# A helical minibinder for a YCII-related domain

The target is a YCII-related domain-containing protein from Bacteroidota, possibly one domain of a longer chain. All structures and outcomes here come from a prediction model, and real binding may differ.

Target sequence: MKYFIEMFSPKQAWLDLSKEEKSAYLTHVNESSQGLMDQGVAIVSMNENDKDTIQRVDYNFFVIWTIPTDELANAVQKLIVSEGWFNYFDQLNLKGDSTDIFEKLINI

Starting binder, 79 residues: DLVMEYQALWLEASQHRHHINVANDDIAKARETMRTEPEGSRAYRAAEAMLASGQADLVRAKAELEKTKGQTEEVKARM

Backbone model:
Amino acid sequence: MKYFIEMFSPKQAWLDLSKEEKSAYLTHVNESSQGLMDQGVAIVSMNENDKDTIQRVDYNFFVIWTIPTDELANAVQKLIVSEGWFNYFDQLNLKGDSTDIFEKLINI
Amino acid sequence: DLVMEYQALWLEASQHRHHINVANDDIAKARETMRTEPEGSRAYRAAEAMLASGQADLVRAKAELEKTKGQTEEVKARM
């Protein structure tokens, strides 16, 4: 099981859209993702990034996903590209499995 | 409005799918531990508990997903 994290802020191209255009785009992305959701791609949470966090990453939002397989994780990433998401959002991603971090840190 | 209600239900369904993913992962890890550890060991007993908890969580999360899917279809029919 993969955790996949999107951290993003809107670009000017997003800010320039009307409210109706923003809503239509997000609805389309959600509908385009439905086939992957039906296969087990899931959202843990959608979040605003708190401004008072120590060592804060400078993005406005983050979304946490769980994805059952590497194949589905690749498909999610391909969908993000094909929908033109990066035309509207400045984004960085994280992806990984759960692991014993204390063990990893000790053995570095 | 109905669009906002639909989007809230879409997110809720997705979170139930997340709980299904966690439950399946817990079940798989517990079964692997029970296959590799001696029966009656502390690790084996802990895996038995994790298996039982994961199976209960899976049943619950699947039921919640089906309920949310039904609610989503009701909202879509009004849109």
């Amino acid at each position: 099981m993969k955790y996949f994290i999107e951290m993003f802020s809107p670009k000017q191209a997003w800010l320039d859209l009307s409210k109706e255009e923003k809503s239509a785009y997000l609805t389309h992305v959600n509908e385009s993702s439905q086939g992957l959701m039906d296969q087990g791609v899931a959202i843990v949470s959608m979040n605003e990034n708190d401004k008072d966090t120590i060592q804060r990453v400078d993005y406005n939002f983050f979304v946490i996903w769980t994805i059952p397989t590497d194949e589905l994780a690749n498909a999610v990433q391909k969908l993000i590209v094909s929908e033109g998401w990066f035309n509207y959002f400045d984004q960085l991603n994280l992806k990984g499995d759960s692991t014993d971090i204390f063990e990893k840190l000790i053995n570095i | 409005d109905l669009v906002m209600e639909y989007q809230a239900l879409w997110l809720e369904a997705s979170q139930h799918r997340h709980h299904i993913n966690v439950a399946n992962d817990d079940i798989a890890k517990a079964r692997e531990t029970m296959r590799t550890e001696p029966e009656g060991s502390r690790a084996y007993r802990a895996a038995e508990a994790m298996l039982a908890s994961g199976q209960a969580d899976l049943v619950r999360a699947k039921a919640e997903l089906e309920k949310t899917k039904g609610q989503t279809e009701e909202v879509k029919a009004r849109m």

The binder's first helix lies across a target helix and the neighboring strands. Binder W10 rests against target N30, M37, I43 and M46, with L11 alongside. Farther along, binder S14, Q15, R17 and N21 hydrogen-bond to the target's backbone, R17 pairs with target D38, and H18 and N21 bond to target T66.

Each design modifies the parent sequence, meaning the best one so far, and is judged against it. Changed residues always belong to the binder, and the partners they touch belong to the target.

## The edge near target M1

The first design combines V22L and K29Y, replacing residues that only graze target M1 and S98, respectively. It is less likely to bind, by the model, and has no reliable placement on the target. Both side chains gain bulk, but such marginal contacts do little to explain the loss.

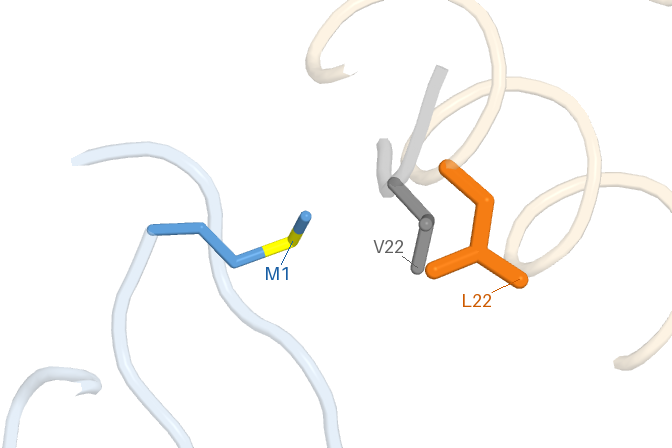
V22L beside target M1, with the old side chain in gray, the new one in orange and the target in blue. Dashes in these pictures mark polar contacts in a single prediction; the text goes by what most predictions agree on, which may be fewer bonds.

## The backbone bonds around target M37, V44 and T66

Next come Q15P and R17E. Q15 bonds to the backbone of target V44, while R17 lies against M37, bonds to its backbone and forms a salt bridge with D38. The calculation disfavors the pair and cannot dock it with confidence. Proline may distort the helix, and glutamate would face a like charge at D38.

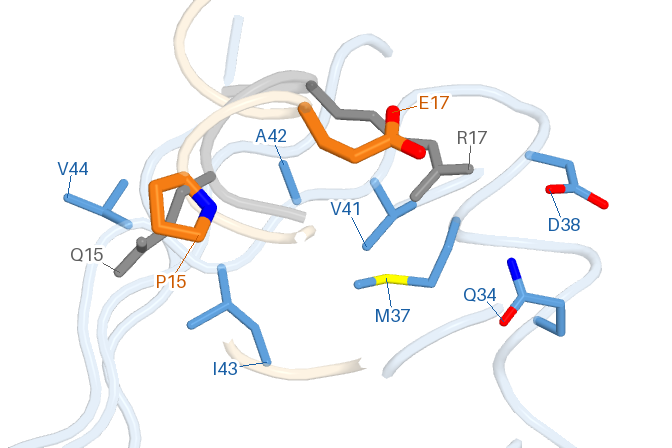
R17E and Q15P with target M37, D38, I43 and V44.

R17V, N21M and D25V replace that same arginine, the asparagine that bonds to target G40 and T66, and an aspartate resting on M1. By the model, this design is less likely to bind, and its position is uncertain. Hydrophobic side chains cannot supply the hydrogen bonds of R17 and N21, a plausible cost.

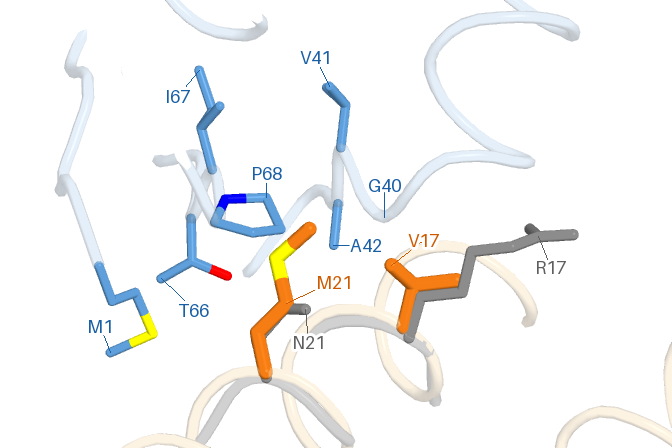
R17V and N21M, laid onto the parent's pose, near target G40, A42 and T66.

Another design pairs R17Q, at the contact with target M37 and D38, with D25P, at the contact with M1. It is disfavored by the calculation, with no dependable pose. Glutamine can donate hydrogen bonds but has no charge for D38, and proline may bend the helix.

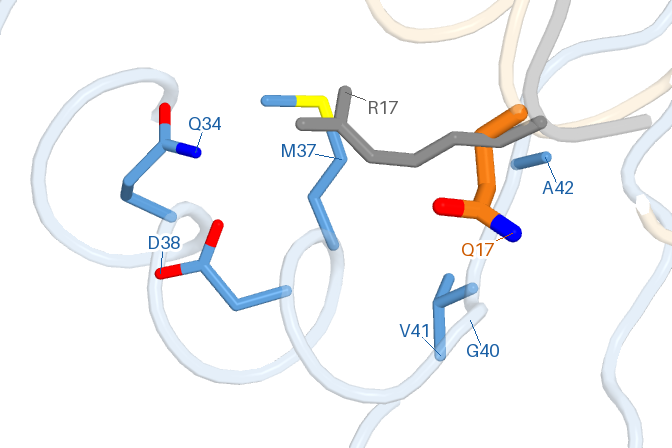
R17Q with target Q34, M37 and D38.

L11V, R17K and N21R alter the leucine on target I43 and M46, the partner of D38, and the link to G40 and T66. The model rates binding less likely and settles on no clear arrangement. Keeping a positive charge at 17 is not enough in this combination. Lysine's simpler tip, valine's shorter reach or arginine's bulk at 21 could each contribute.

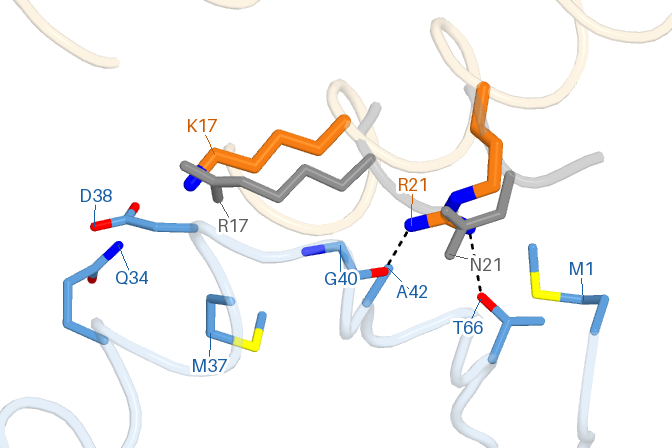
N21R and R17K among target M37, D38, G40 and T66.

Q15L, R17Y and D25R act on the contacts with target V44, with M37 and D38, and with M1, respectively. The calculation disfavors them, leaving the complex poorly defined. Leucine cannot hydrogen-bond through its side chain and tyrosine cannot form the salt bridge, so polar anchoring probably suffers.

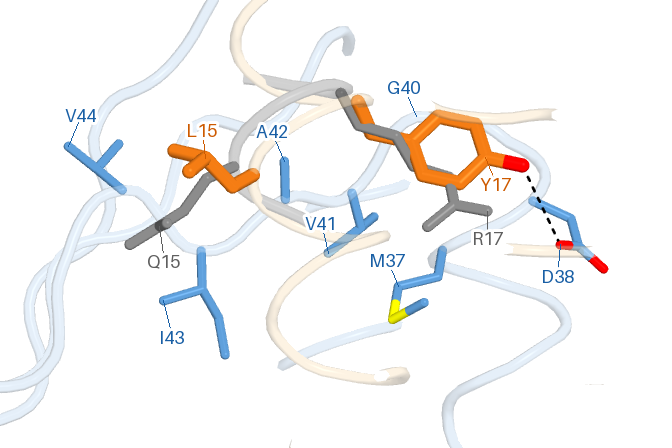
R17Y and Q15L with target M37, D38, I43 and V44.

Q15T, V22M and D25E shorten the residue bonded to target V44 and lengthen those near M1. This design is less likely to bind, by the model, which again offers no trustworthy pose. Threonine may fall short of the V44 backbone, though the other changes could matter too.

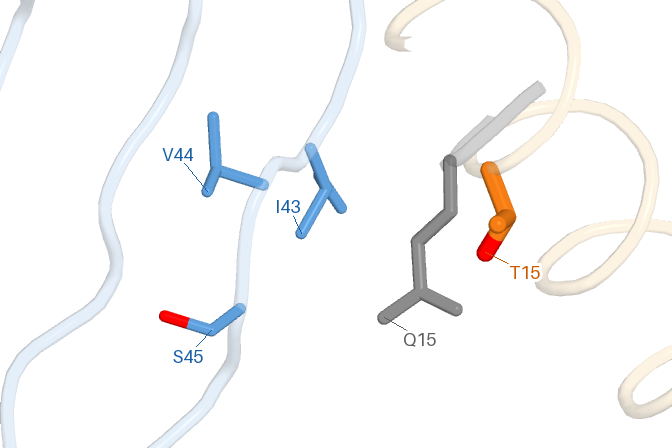
Q15T beside target I43, V44 and S45.

## The target helix around L26 and T27

Q7F replaces a glutamine that only brushes target T27, and D57N alters a second-helix position with no lasting target contact. The calculation strongly favors this design, which becomes the parent sequence. F7 lies against L26 and T27, while neighboring binder Y6 gains contact with N30 and E31, including a hydrogen bond to E31. The ring probably covers nonpolar surface that glutamine left open, although its effect is not separated from that of D57N.

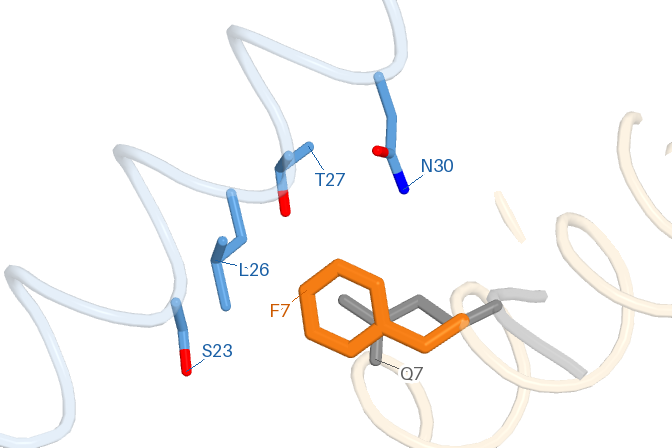
Q7F with target S23, L26, T27 and N30.

## The strands at target V44 and T66

H18E changes a histidine that rests on target V44 and T66 and bonds to T66. It comes with V22M and D25M, both at positions now just touching M1. Binding is less likely, by the model. E18 contacts I43 and V44 but loses T66, while M22 skims Y3 and T66 and M25 leans on M1. The added peripheral packing apparently fails to make up for the histidine's bond.

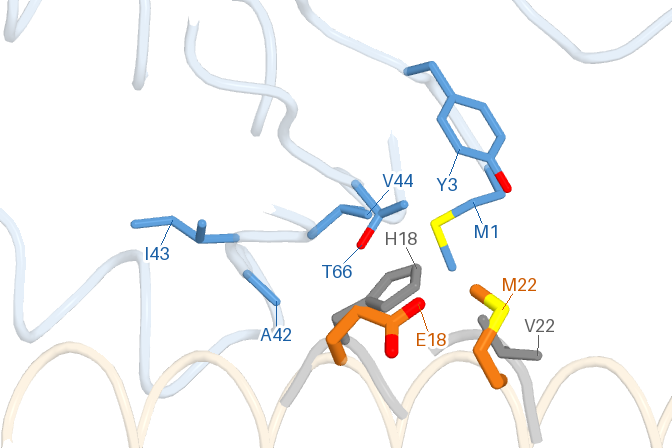
H18E and V22M with target Y3, I43, V44 and T66.

## The surface between target L26 and M46

F7P, W10F and K76A replace the ring on target L26 and T27, the tryptophan in the central patch, and a second-helix lysine that now forms a salt bridge with E31. The design is strongly disfavored by the calculation and has no credible pose. Two rings are lost or reduced, a charge pair disappears and proline enters a helix, so there are several possible causes.

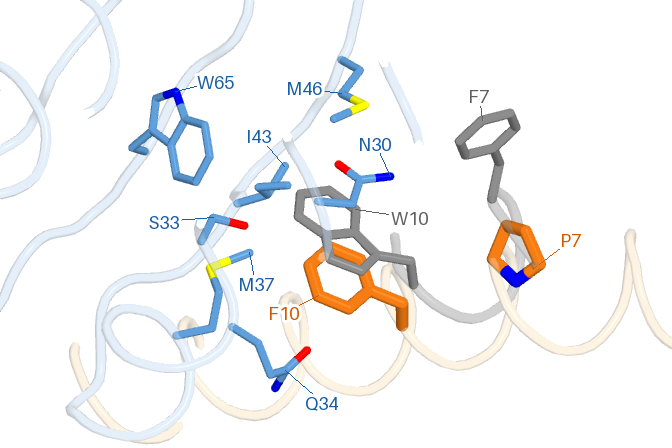
W10F and F7P, with target N30, M37, I43 and M46.

Y6F, L11M and Q15F change the tyrosine on target T27, N30 and E31, the leucine on I43 and M46, and the glutamine bonded to V44. The model makes this design much less likely to bind. M11 keeps the leucine's partners, but F6 retains only N30, F15 scarcely reaches I43 and V44, and binder K76 loses its salt bridge. The missing hydroxyl at 6 and amide at 15 are likely costs, since both supplied hydrogen bonds.

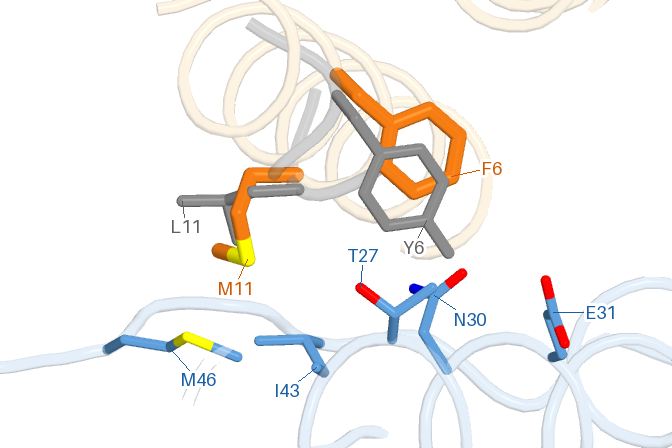
Y6F and L11M with target T27, N30, E31, I43 and M46.

## The middle of the binding helix

S14N changes a serine that touches target I43 and bonds to its backbone. It is joined by D1S and M50L, at positions with no consistent target contact. The calculation favors the design, and all three changes pass into the parent sequence. N14 reaches both M37 and I43, and the bond to I43 now runs from backbone to backbone, while F7 loses T27. A closer central fit may help, but the distant changes could share the credit.

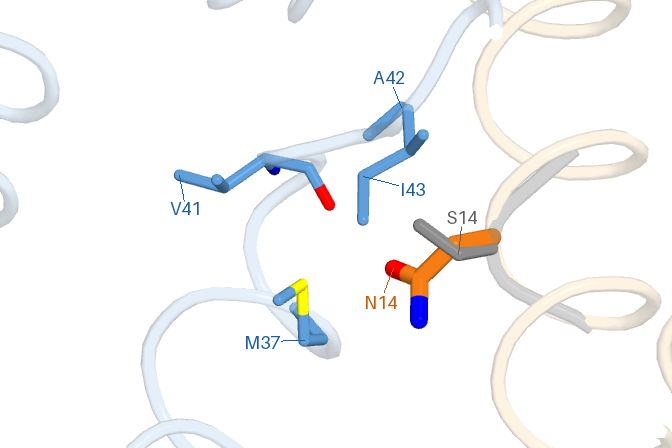
S14N with target M37, A42 and I43.

F7Y, N14E and Q15R alter the contacts with target L26, with M37 and I43, and with V44. By the model, the result is far less likely to bind, and it cannot be placed reliably. Glutamate may bury a charge against hydrophobic residues, while the added hydroxyl at 7 or the longer side chain at 15 may fit poorly.

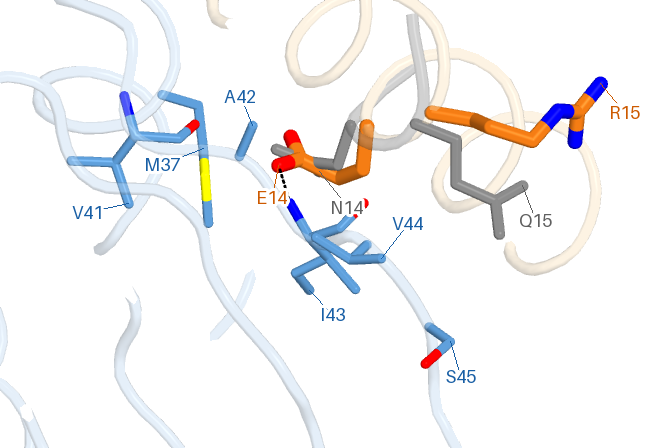
N14E and Q15R with target M37, I43, V44 and S45.

R17F replaces the arginine on target M37, D38 and now A42, and V22Q changes the slight contact with M1. The calculation strongly disfavors the pair and yields no convincing complex. Phenylalanine offers neither the backbone bond nor the salt bridge, which fits the earlier designs lacking R17.

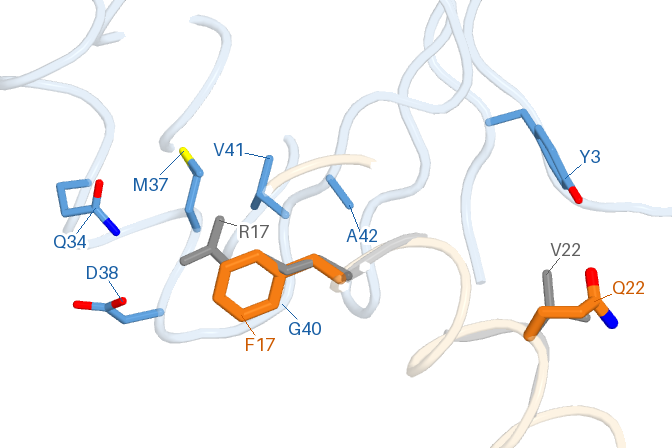
R17F and V22Q with target Y3, M37, D38 and A42.

## The two ends of the contact surface

F7M and V22L change the ring on target L26 and the valine at the fringe of M1. This design is less likely to bind, by the model. M7 touches L26 and T27, L22 grazes M1 and Y3, and binder N21 gains M1, so lost partners do not explain the result. A rigid ring may simply suit position 7 better than a flexible chain, though V22L also appeared in an earlier disfavored design.

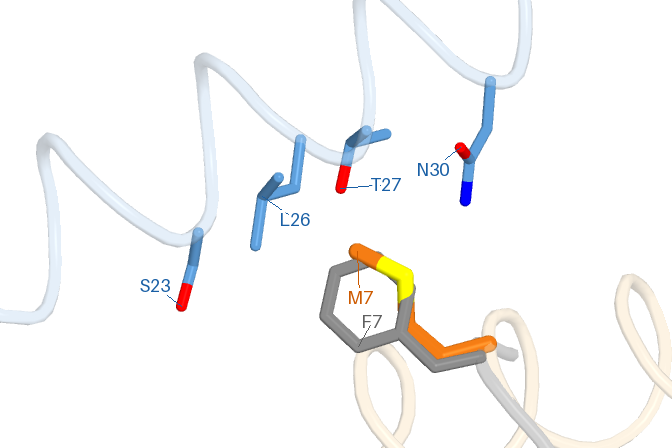
F7M with target S23, L26, T27 and N30.

Y6W, Q15G and R17I replace residues that hydrogen-bond to target E31, V44 and M37, respectively, including the partner of D38. They are heavily disfavored by the calculation. W6 still covers T27, N30 and E31, and I17 lies against M37, G40 and A42, but those polar links are gone and G15 hardly touches I43. Binder F7 loses L26, L11 loses I43, and N14 trades its backbone-to-backbone bond for another bond to the I43 backbone. Packing alone seems a poor substitute, and glycine may also loosen the helix.

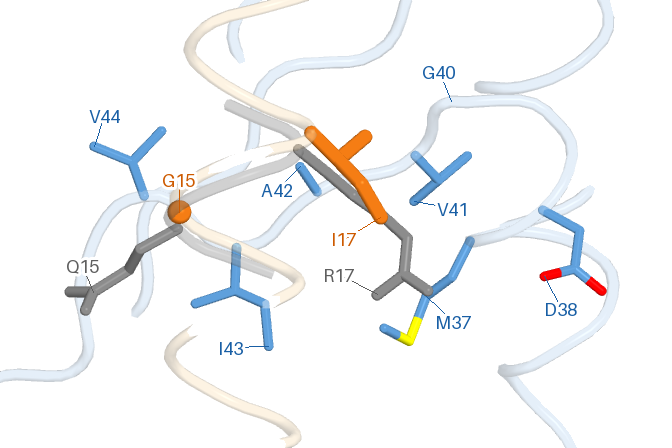
R17I and Q15G with target M37, D38, A42, I43 and V44.

## Positions away from the target

H19P in the first helix, E39P in a loop and R60K in the second helix all replace residues without persistent target contacts. The design is more likely to bind, by the model, and becomes the parent sequence. The new residues also stay clear of the target. Elsewhere, binder F7 gains S23 and T27 and Q15 gains I43, while Y6 loses its packing on N30 and E31 and W10 loses M46. The helix may sit a little differently, but the contacts give no clear reason for the gain.

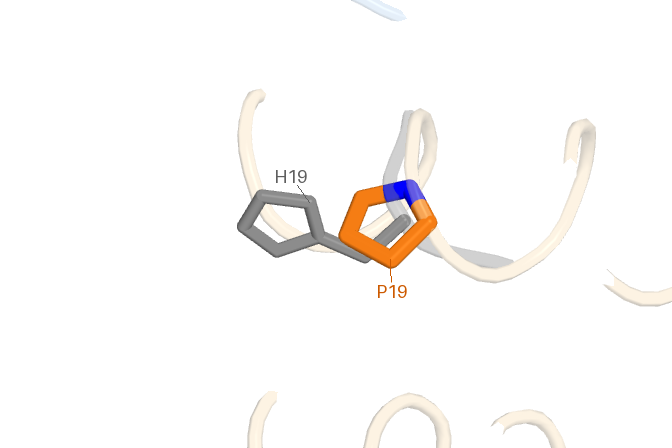
H19P, with no target residue near enough to be shown.

## The contacts with target I43 and E31

L11E, Q15I and K76R change the leucine on target I43 and M46, the glutamine on I43 and V44, and the lysine paired with E31. The calculation disfavors this design by a wide margin. R76 keeps the salt bridge and adds T27, but E11 retains only M46, I15 loses the V44 bond, and binder Y6 no longer bonds to E31. A charge on the hydrophobic patch and the missing hydrogen bonds are the likeliest causes.

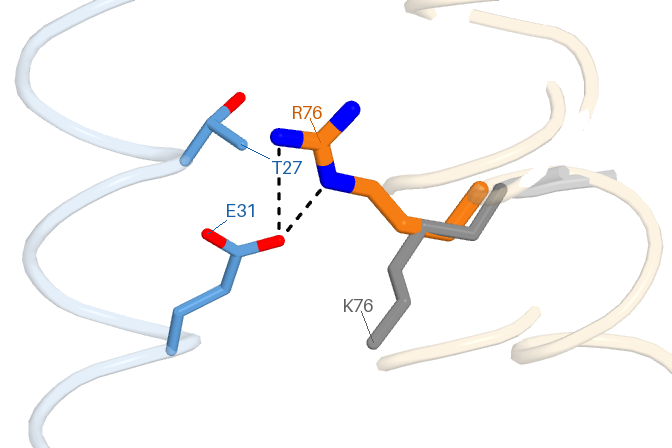
K76R with target T27 and E31.

## The resulting design

The best design overall carries D1S, Q7F, S14N, H19P, E39P, M50L, D57N and R60K. It is much more likely to bind than the starting design, by the model, and its interface is predicted with confidence.

Final sequence: SLVMEYFALWLEANQHRHPINVANDDIAKARETMRTEPPGSRAYRAAEALLASGQANLVKAKAELEKTKGQTEEVKARM

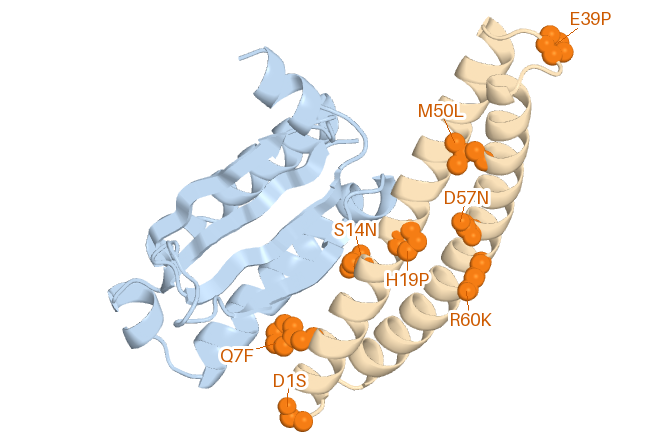
The whole final complex, with the target in pale blue, the binder in pale orange and side chains that differ from the start as orange spheres.

## What this target wants

The predictions favor a helix with a hydrophobic center and well-placed polar anchors. Binder F7 covers target S23, L26 and T27, W10 covers N30, M37 and I43, and L11 covers I43 and M46. A compact, neutral N14 fits against M37 and I43.

Around this center, the favored designs keep hydrogen-bonding side chains: binder Y6 for target E31, Q15 for the V44 backbone, H18 for T66, and N21 for G40 and T66. Arginine at 17 serves both the M37 backbone and D38, and every design replacing it is disfavored. From the second helix, binder K69 and K76 add positive charges opposite target D38 and E31.

The predictions argue against trading these polar anchors for hydrophobic bulk, placing acidic residues at 11, 14, 17 or 18, and putting proline at contact positions, although it is tolerated at 19. No design that enlarges residues near target M1 is favored. Every design combines several changes, so these preferences are inferred from patterns and remain untested one position at a time.